Swap by swap: a minibinder for an NTF2 family protein

The target is a nuclear transport factor 2 family protein from Pseudomonadota, possibly a single domain of it.

Target sequence: MTAADNKRIVADVFDGLSRADGRAFFDAMADDIVWIIEGQCRFSRRYEGKAAVQNELAPALFANFATDYRNTADAIIAEGDRVVVLARGEVKTVRGEDYNNSYCFVLRMRDGKIVELREYMDTALAEARLVMGNAD

Starting minibinder: MDEEEFMEMAKALLKAVREQSGLGNEGAAKSVVQFIKFLFGVSDLEVEDVNLTDNEDENLEELRRLYEKIKRKQQ

None of these binders was made or assayed, so every structure and every effect on binding is a computed prediction.

The first step is G41R. Once it is in the sequence, predicted affinity is far lower than for the incumbent, the best design so far and for now the starting one. The binder's G41 sits in a loop, just brushing target D21 and R23. Arginine forms a salt bridge with D21 but also brings its positive charge close to target R19 and R23, and that repulsion probably outweighs the gain.

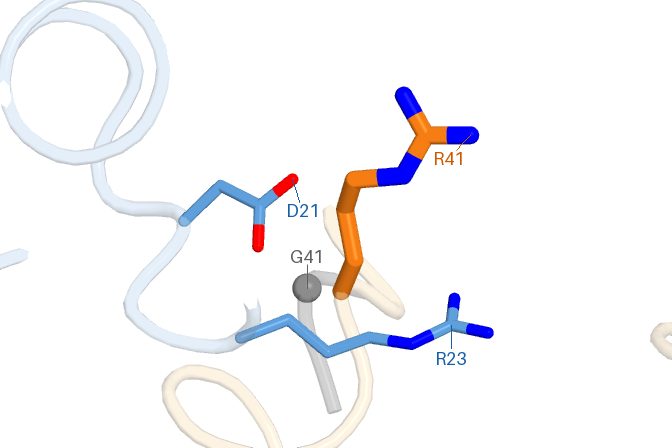
G41R beside target D21 and R23, with the old side chain gray, the new one orange and target residues blue. The close-ups each come from a single predicted structure, whose polar contacts are dashed; the text follows the consensus of the predictions, so the two can differ.

With M9Q, in the binder's first helix, binding is expected to stay about level with the incumbent. The methionine only grazes target Q54 and N55, and the glutamine only grazes N55. So little contact seems to leave little to choose between a greasy side chain and a polar one of similar length. We keep the methionine.

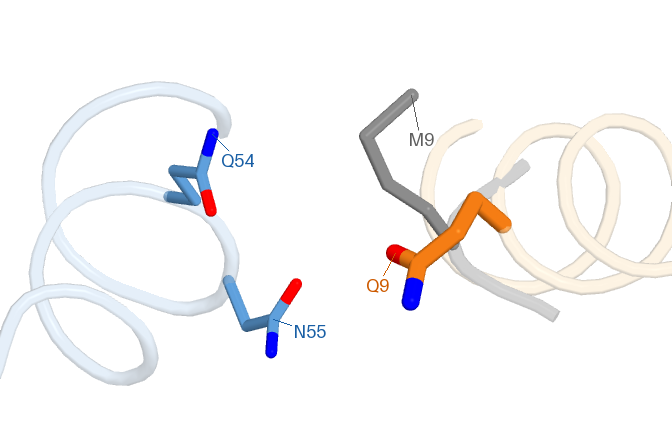
M9Q with target Q54 and N55.

The call for L39D is that predicted binding is down. L39, in the binder's second helix, rests against the ring of target F26, whereas aspartate makes only glancing contact with F26 and R23. Leucine is well suited to covering an aromatic ring, and a short, charged side chain that prefers water is likely a poor substitute.

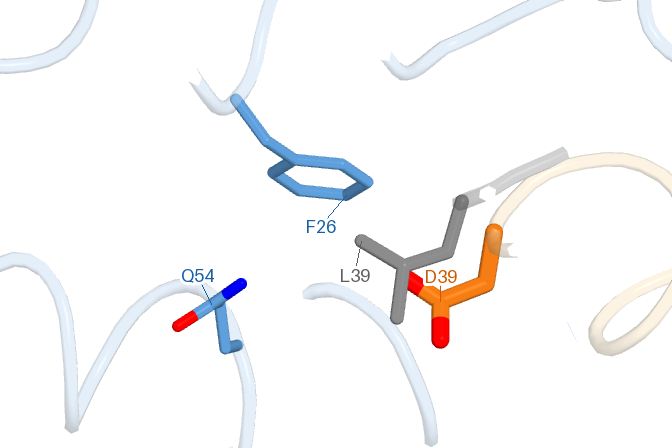
L39D with target F26 and Q54.

Under F38R, the modelled interface becomes much weaker. F38, also in the second helix, nestles among target L17, A20, G22, F26, F62 and Y69, and its backbone hydrogen-bonds to that of G22. With arginine the binder cannot be placed reliably, so there are no new contacts to read. Presumably this largely hydrophobic pocket is no place to bury a charge.

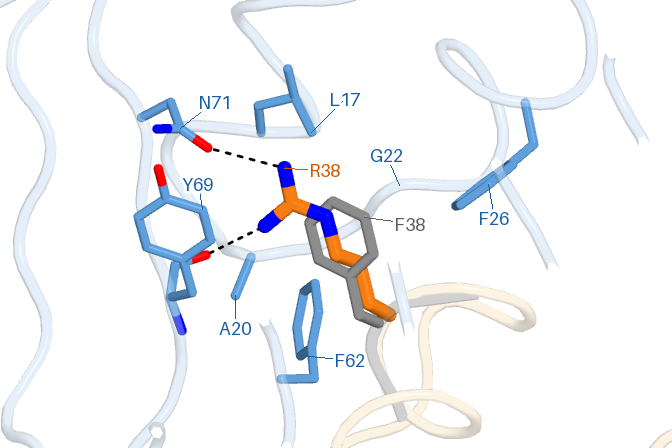
F38R amid target L17, A20, G22, F26, F62 and Y69.

Variant E19Q behaves in the prediction much like the incumbent. This first-helix glutamate lies at the fringe of target G133 and N134, and the glutamine just skims N134. Elsewhere, the binder's own G22 picks up a backbone hydrogen bond to N134, without evident benefit. The charge at 19 appears to matter little, and the swap is not kept.

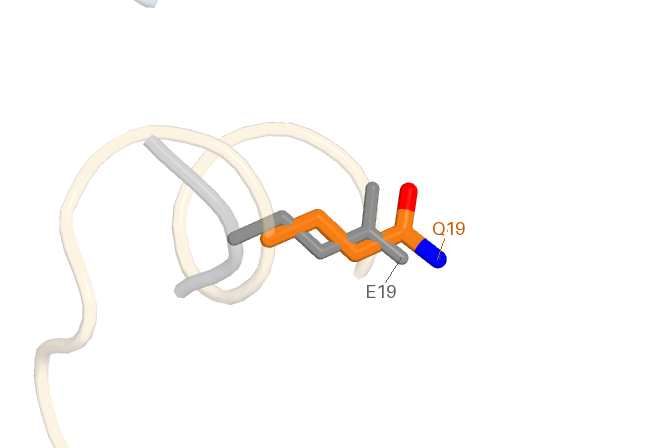
E19Q, with no target residue near enough to be drawn.

Against this target, S43N makes for an essentially unchanged binder in the model. The loop serine is only loosely in touch with target R19 and D68. Asparagine hydrogen-bonds to the backbone of R19 and leans on target A20. An exposed hydrogen bond often just replaces one to water, which may be why it earns nothing here.

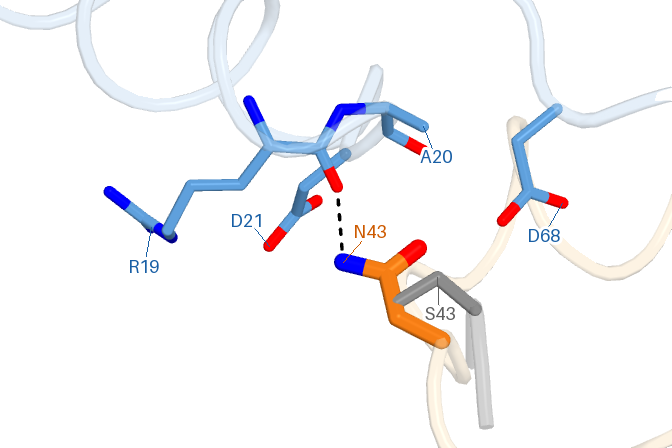
S43N near target R19, A20, D21 and D68.

Once L39E is in the sequence, affinity is predicted to be far lower. Like the leucine, glutamate reaches target F26, and it adds a hydrogen bond to target Q54, but the neighbouring binder residue F40 loses its backbone hydrogen bond to target R23. Taken with L39D, this suggests that reaching F26 is not enough, and that a carboxylate of either length is unwelcome beside the ring.

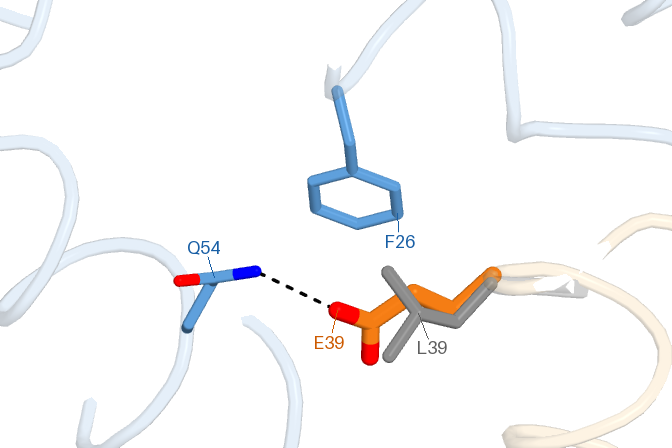
L39E with target F26 and Q54.

With K37V, binding is expected to fall sharply relative to the incumbent. K37 extends from the second helix to form a salt bridge with target D68. Valine, short and uncharged, makes only faint contact with D68 and target A20. The lost ion pair is the obvious suspect, though a β-branched residue may also sit less comfortably in the helix.

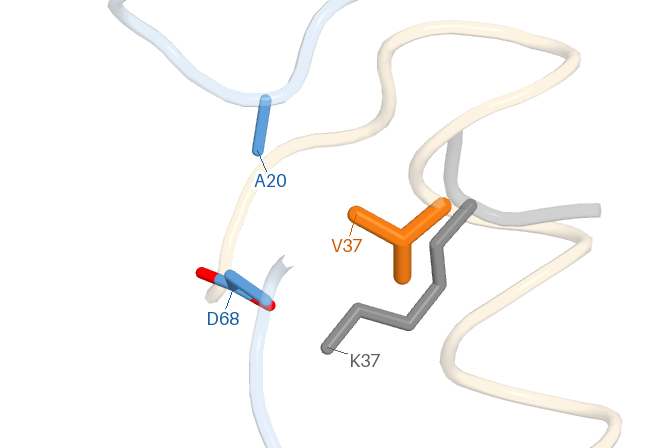
K37V with target A20 and D68.

For F40P, the call is that predicted binding is far down. F40, at the end of the second helix, engages target R23 through a backbone hydrogen bond. The proline variant yields no trustworthy arrangement of the complex. Proline lacks an amide hydrogen and restricts the main chain, so it plausibly disrupts the geometry that this bond needs.

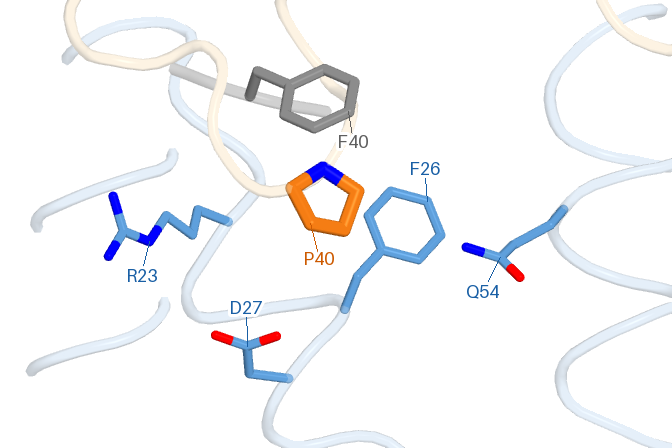
F40P with target R23, F26, D27 and Q54.

Under S43M, the computed interface is neither much stronger nor much weaker. Where the serine hardly reaches target R19 and D68, methionine lies against target A20 and D68. Both a polar and a hydrophobic replacement add contacts from this loop position to no clear effect, so it looks peripheral. The serine stays.

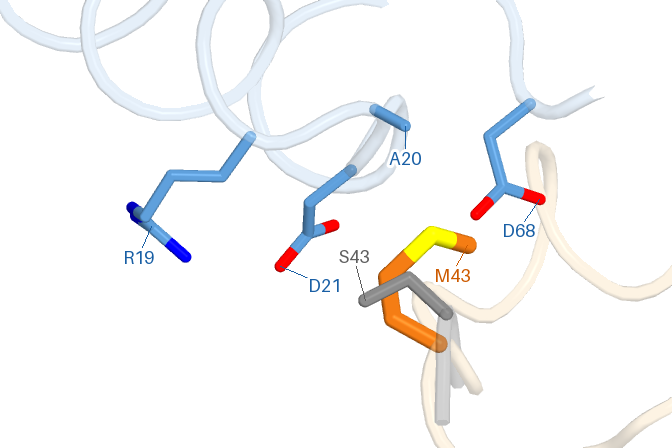
S43M near target R19, A20, D21 and D68.

Variant Q20N behaves as a near equivalent of the incumbent in the model. The binder's Q20, in the loop after the first helix, lies against target A60 and G133 and shares a backbone-to-backbone hydrogen bond with G133. The shorter asparagine gives up the packing but keeps that bond, suggesting that the side chain's reach counts for little in this pose. We keep the glutamine.

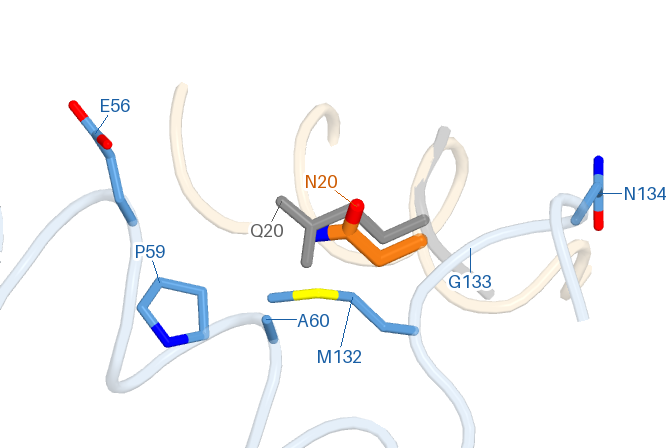
Q20N with target P59, A60, G133 and N134.

S31F makes for a worse predicted binder. S31, in the second helix, lightly touches target F62 and A63. A phenylalanine might seem a natural partner for those nonpolar residues, yet it holds no consistent contact with the target at all. My reading is that the gap is too narrow for a ring.

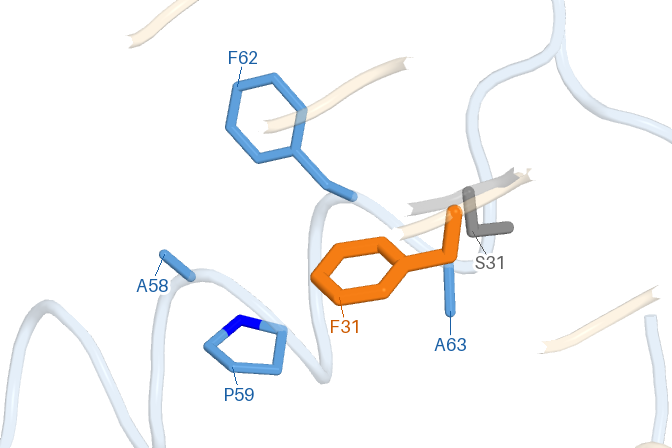
S31F facing target A58, P59, F62 and A63.

Once F38E is in the sequence, predicted affinity is far lower. The phenylalanine that fills the pocket around target L17, F26, F62 and Y69 is gone, and as with arginine, the model finds no dependable placement for the binder. Charges of both signs fare badly, so the likely trouble is trading a buried ring for a side chain that needs water.

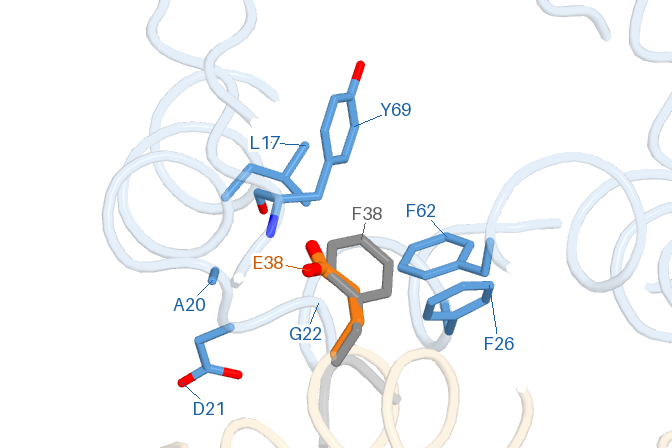
F38E amid target L17, A20, G22, F26, F62 and Y69.

With S31A, binding is expected to increase relative to the incumbent. Alanine settles against target A63, which the serine only brushed. Elsewhere, binder Q20 gains a hydrogen bond to the backbone of target N55 and a contact with E56, and binder F35 reaches target Q54, while Q20 loses its packing against G133 and binder V17 its contact with A63. Alanine favors a helix and has no hydroxyl to strip of water, and with the phenylalanine result this points to a tight, nonpolar spot. S31A becomes the incumbent.

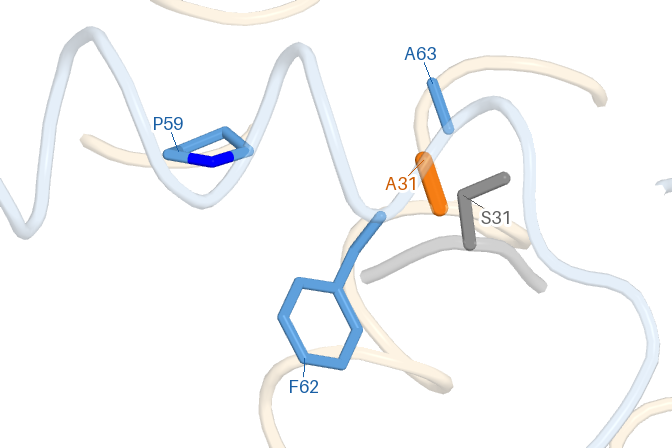
S31A facing target P59, F62 and A63.

The call for Q34A, made on top of S31A, is that predicted binding is far up. Q34, in the second helix, hydrogen-bonds to the backbone of target A66, whereas alanine merely skims target F62, F65 and T67. The binder shifts, however, and its first helix gains contacts: E8 with target N55, M9 with Q54 and A12 with P59. Binder V17 leaves P59, and Q20 lets go of N55 and E56. I suspect the glutamine props the binder away from a better fit, which is worth more than its hydrogen bond. The incumbent is now S31A+Q34A.

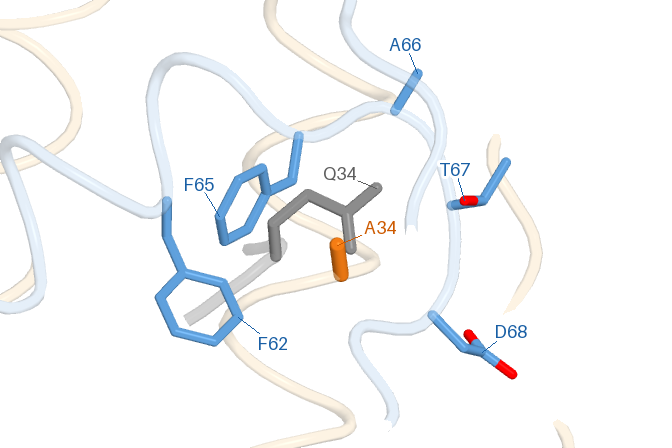
Q34A with target F62, F65, A66, T67 and D68.

Under A12E, the modelled interface becomes much weaker. The first-helix alanine sits against target P59, while glutamate only grazes target N55. Binder E8, M9 and L13 lose their contacts with target N55, Q54 and F62 respectively, and a new one between binder F38 and target A20 does not compensate. A long, charged side chain probably cannot fit where a methyl group meets the proline ring.

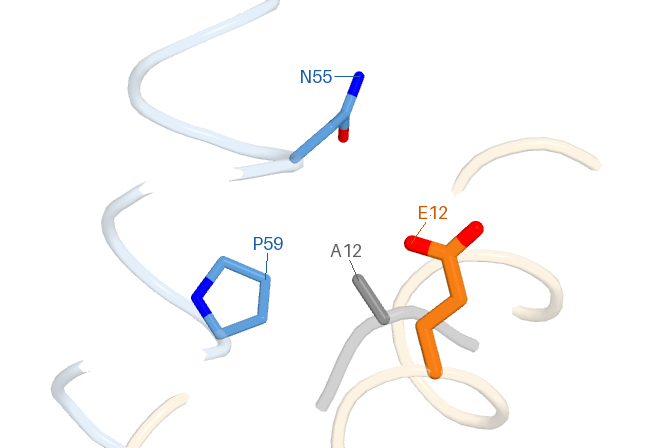
A12E with target N55 and P59.

Variant A34L behaves as a poorer binder than the incumbent in the prediction. Leucine makes more local contact than alanine, lying along target F65, A66, T67 and D68, but the binder shifts again. Binder A16 and V17 meet target P59 and Q20 regains its backbone bond to G133, while E8, M9 and A12 lose the contacts that came with Q34A. Both glutamine and leucine trail alanine here, which suggests that size matters more than polarity. The alanine stays.

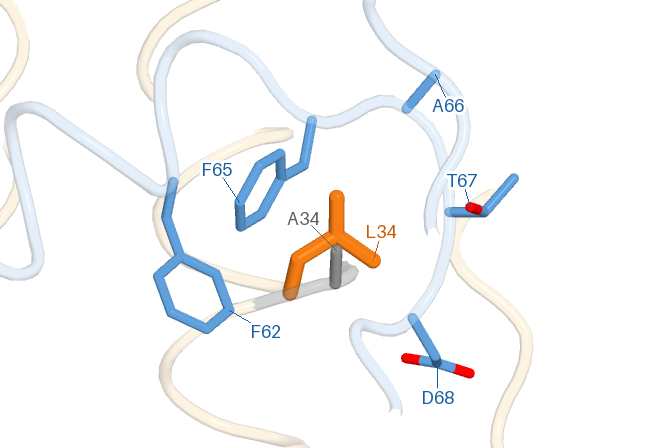
A34L with target F62, F65, A66, T67 and D68.

Against this target, V17I makes for a far worse predicted binder. In the incumbent, this first-helix valine rests on target A63, whereas isoleucine meets P59 instead. Binder E8 loses target N55, A12 loses P59 and L13 loses F62. The swap adds just one carbon, but that is apparently enough to unseat a closely fitted helix.

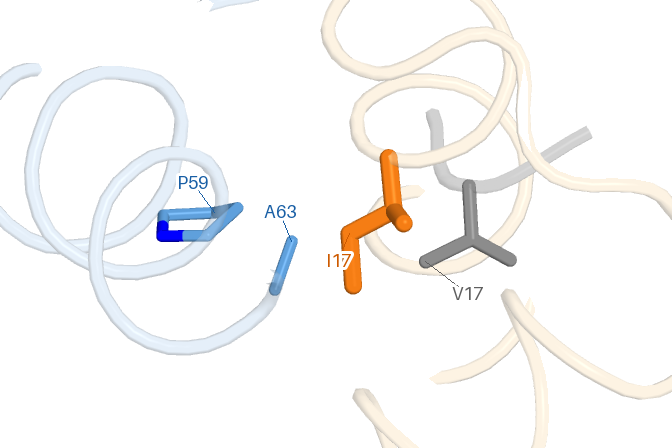
V17I with target P59 and A63, the old binder laid onto the new pose.

The best design overall is S31A+Q34A, predicted to bind far better than the starting one and with a confidently modelled interface.

Final sequence: MDEEEFMEMAKALLKAVREQSGLGNEGAAKAVVAFIKFLFGVSDLEVEDVNLTDNEDENLEELRRLYEKIKRKQQ

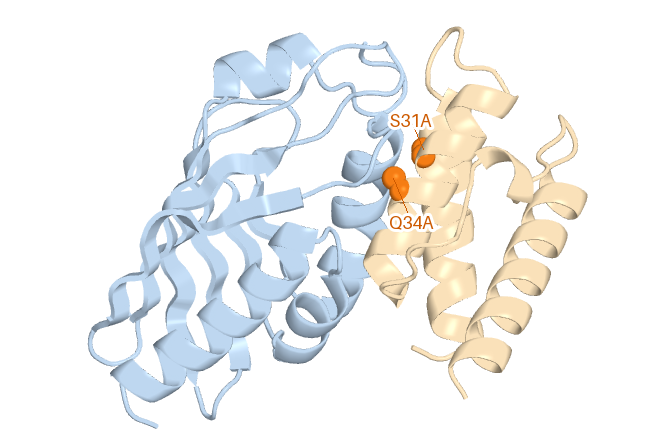
The final complex, target pale blue and binder pale orange, with the side chains changed by S31A+Q34A as orange spheres.

For this target, the predictions favor an anchor at the end of the binder's second helix. That means a large hydrophobic side chain like F38 in the pocket of target L17, G22, F26 and F62, a nonpolar L39 against F26, a positive K37 paired with D68, and a backbone at 40 that can bond to R23. Binder F35, never swapped here, covers target A58, P59 and F62 alongside.

Next to that anchor, the predictions favor small side chains that seem to let the helices lie close: alanine at binder positions 12, 31 and 34, and valine rather than isoleucine at 17, with L13 against target P59, F62 and A63. Positions 9, 19, 20 and 43 tolerate the swaps tried, though only in the starting design. The things to avoid are charge at 38, acids at 12 and 39, proline at 40, arginine at 41 beside the target's own arginines, and extra bulk in the close-fitting positions, even when it adds local contacts.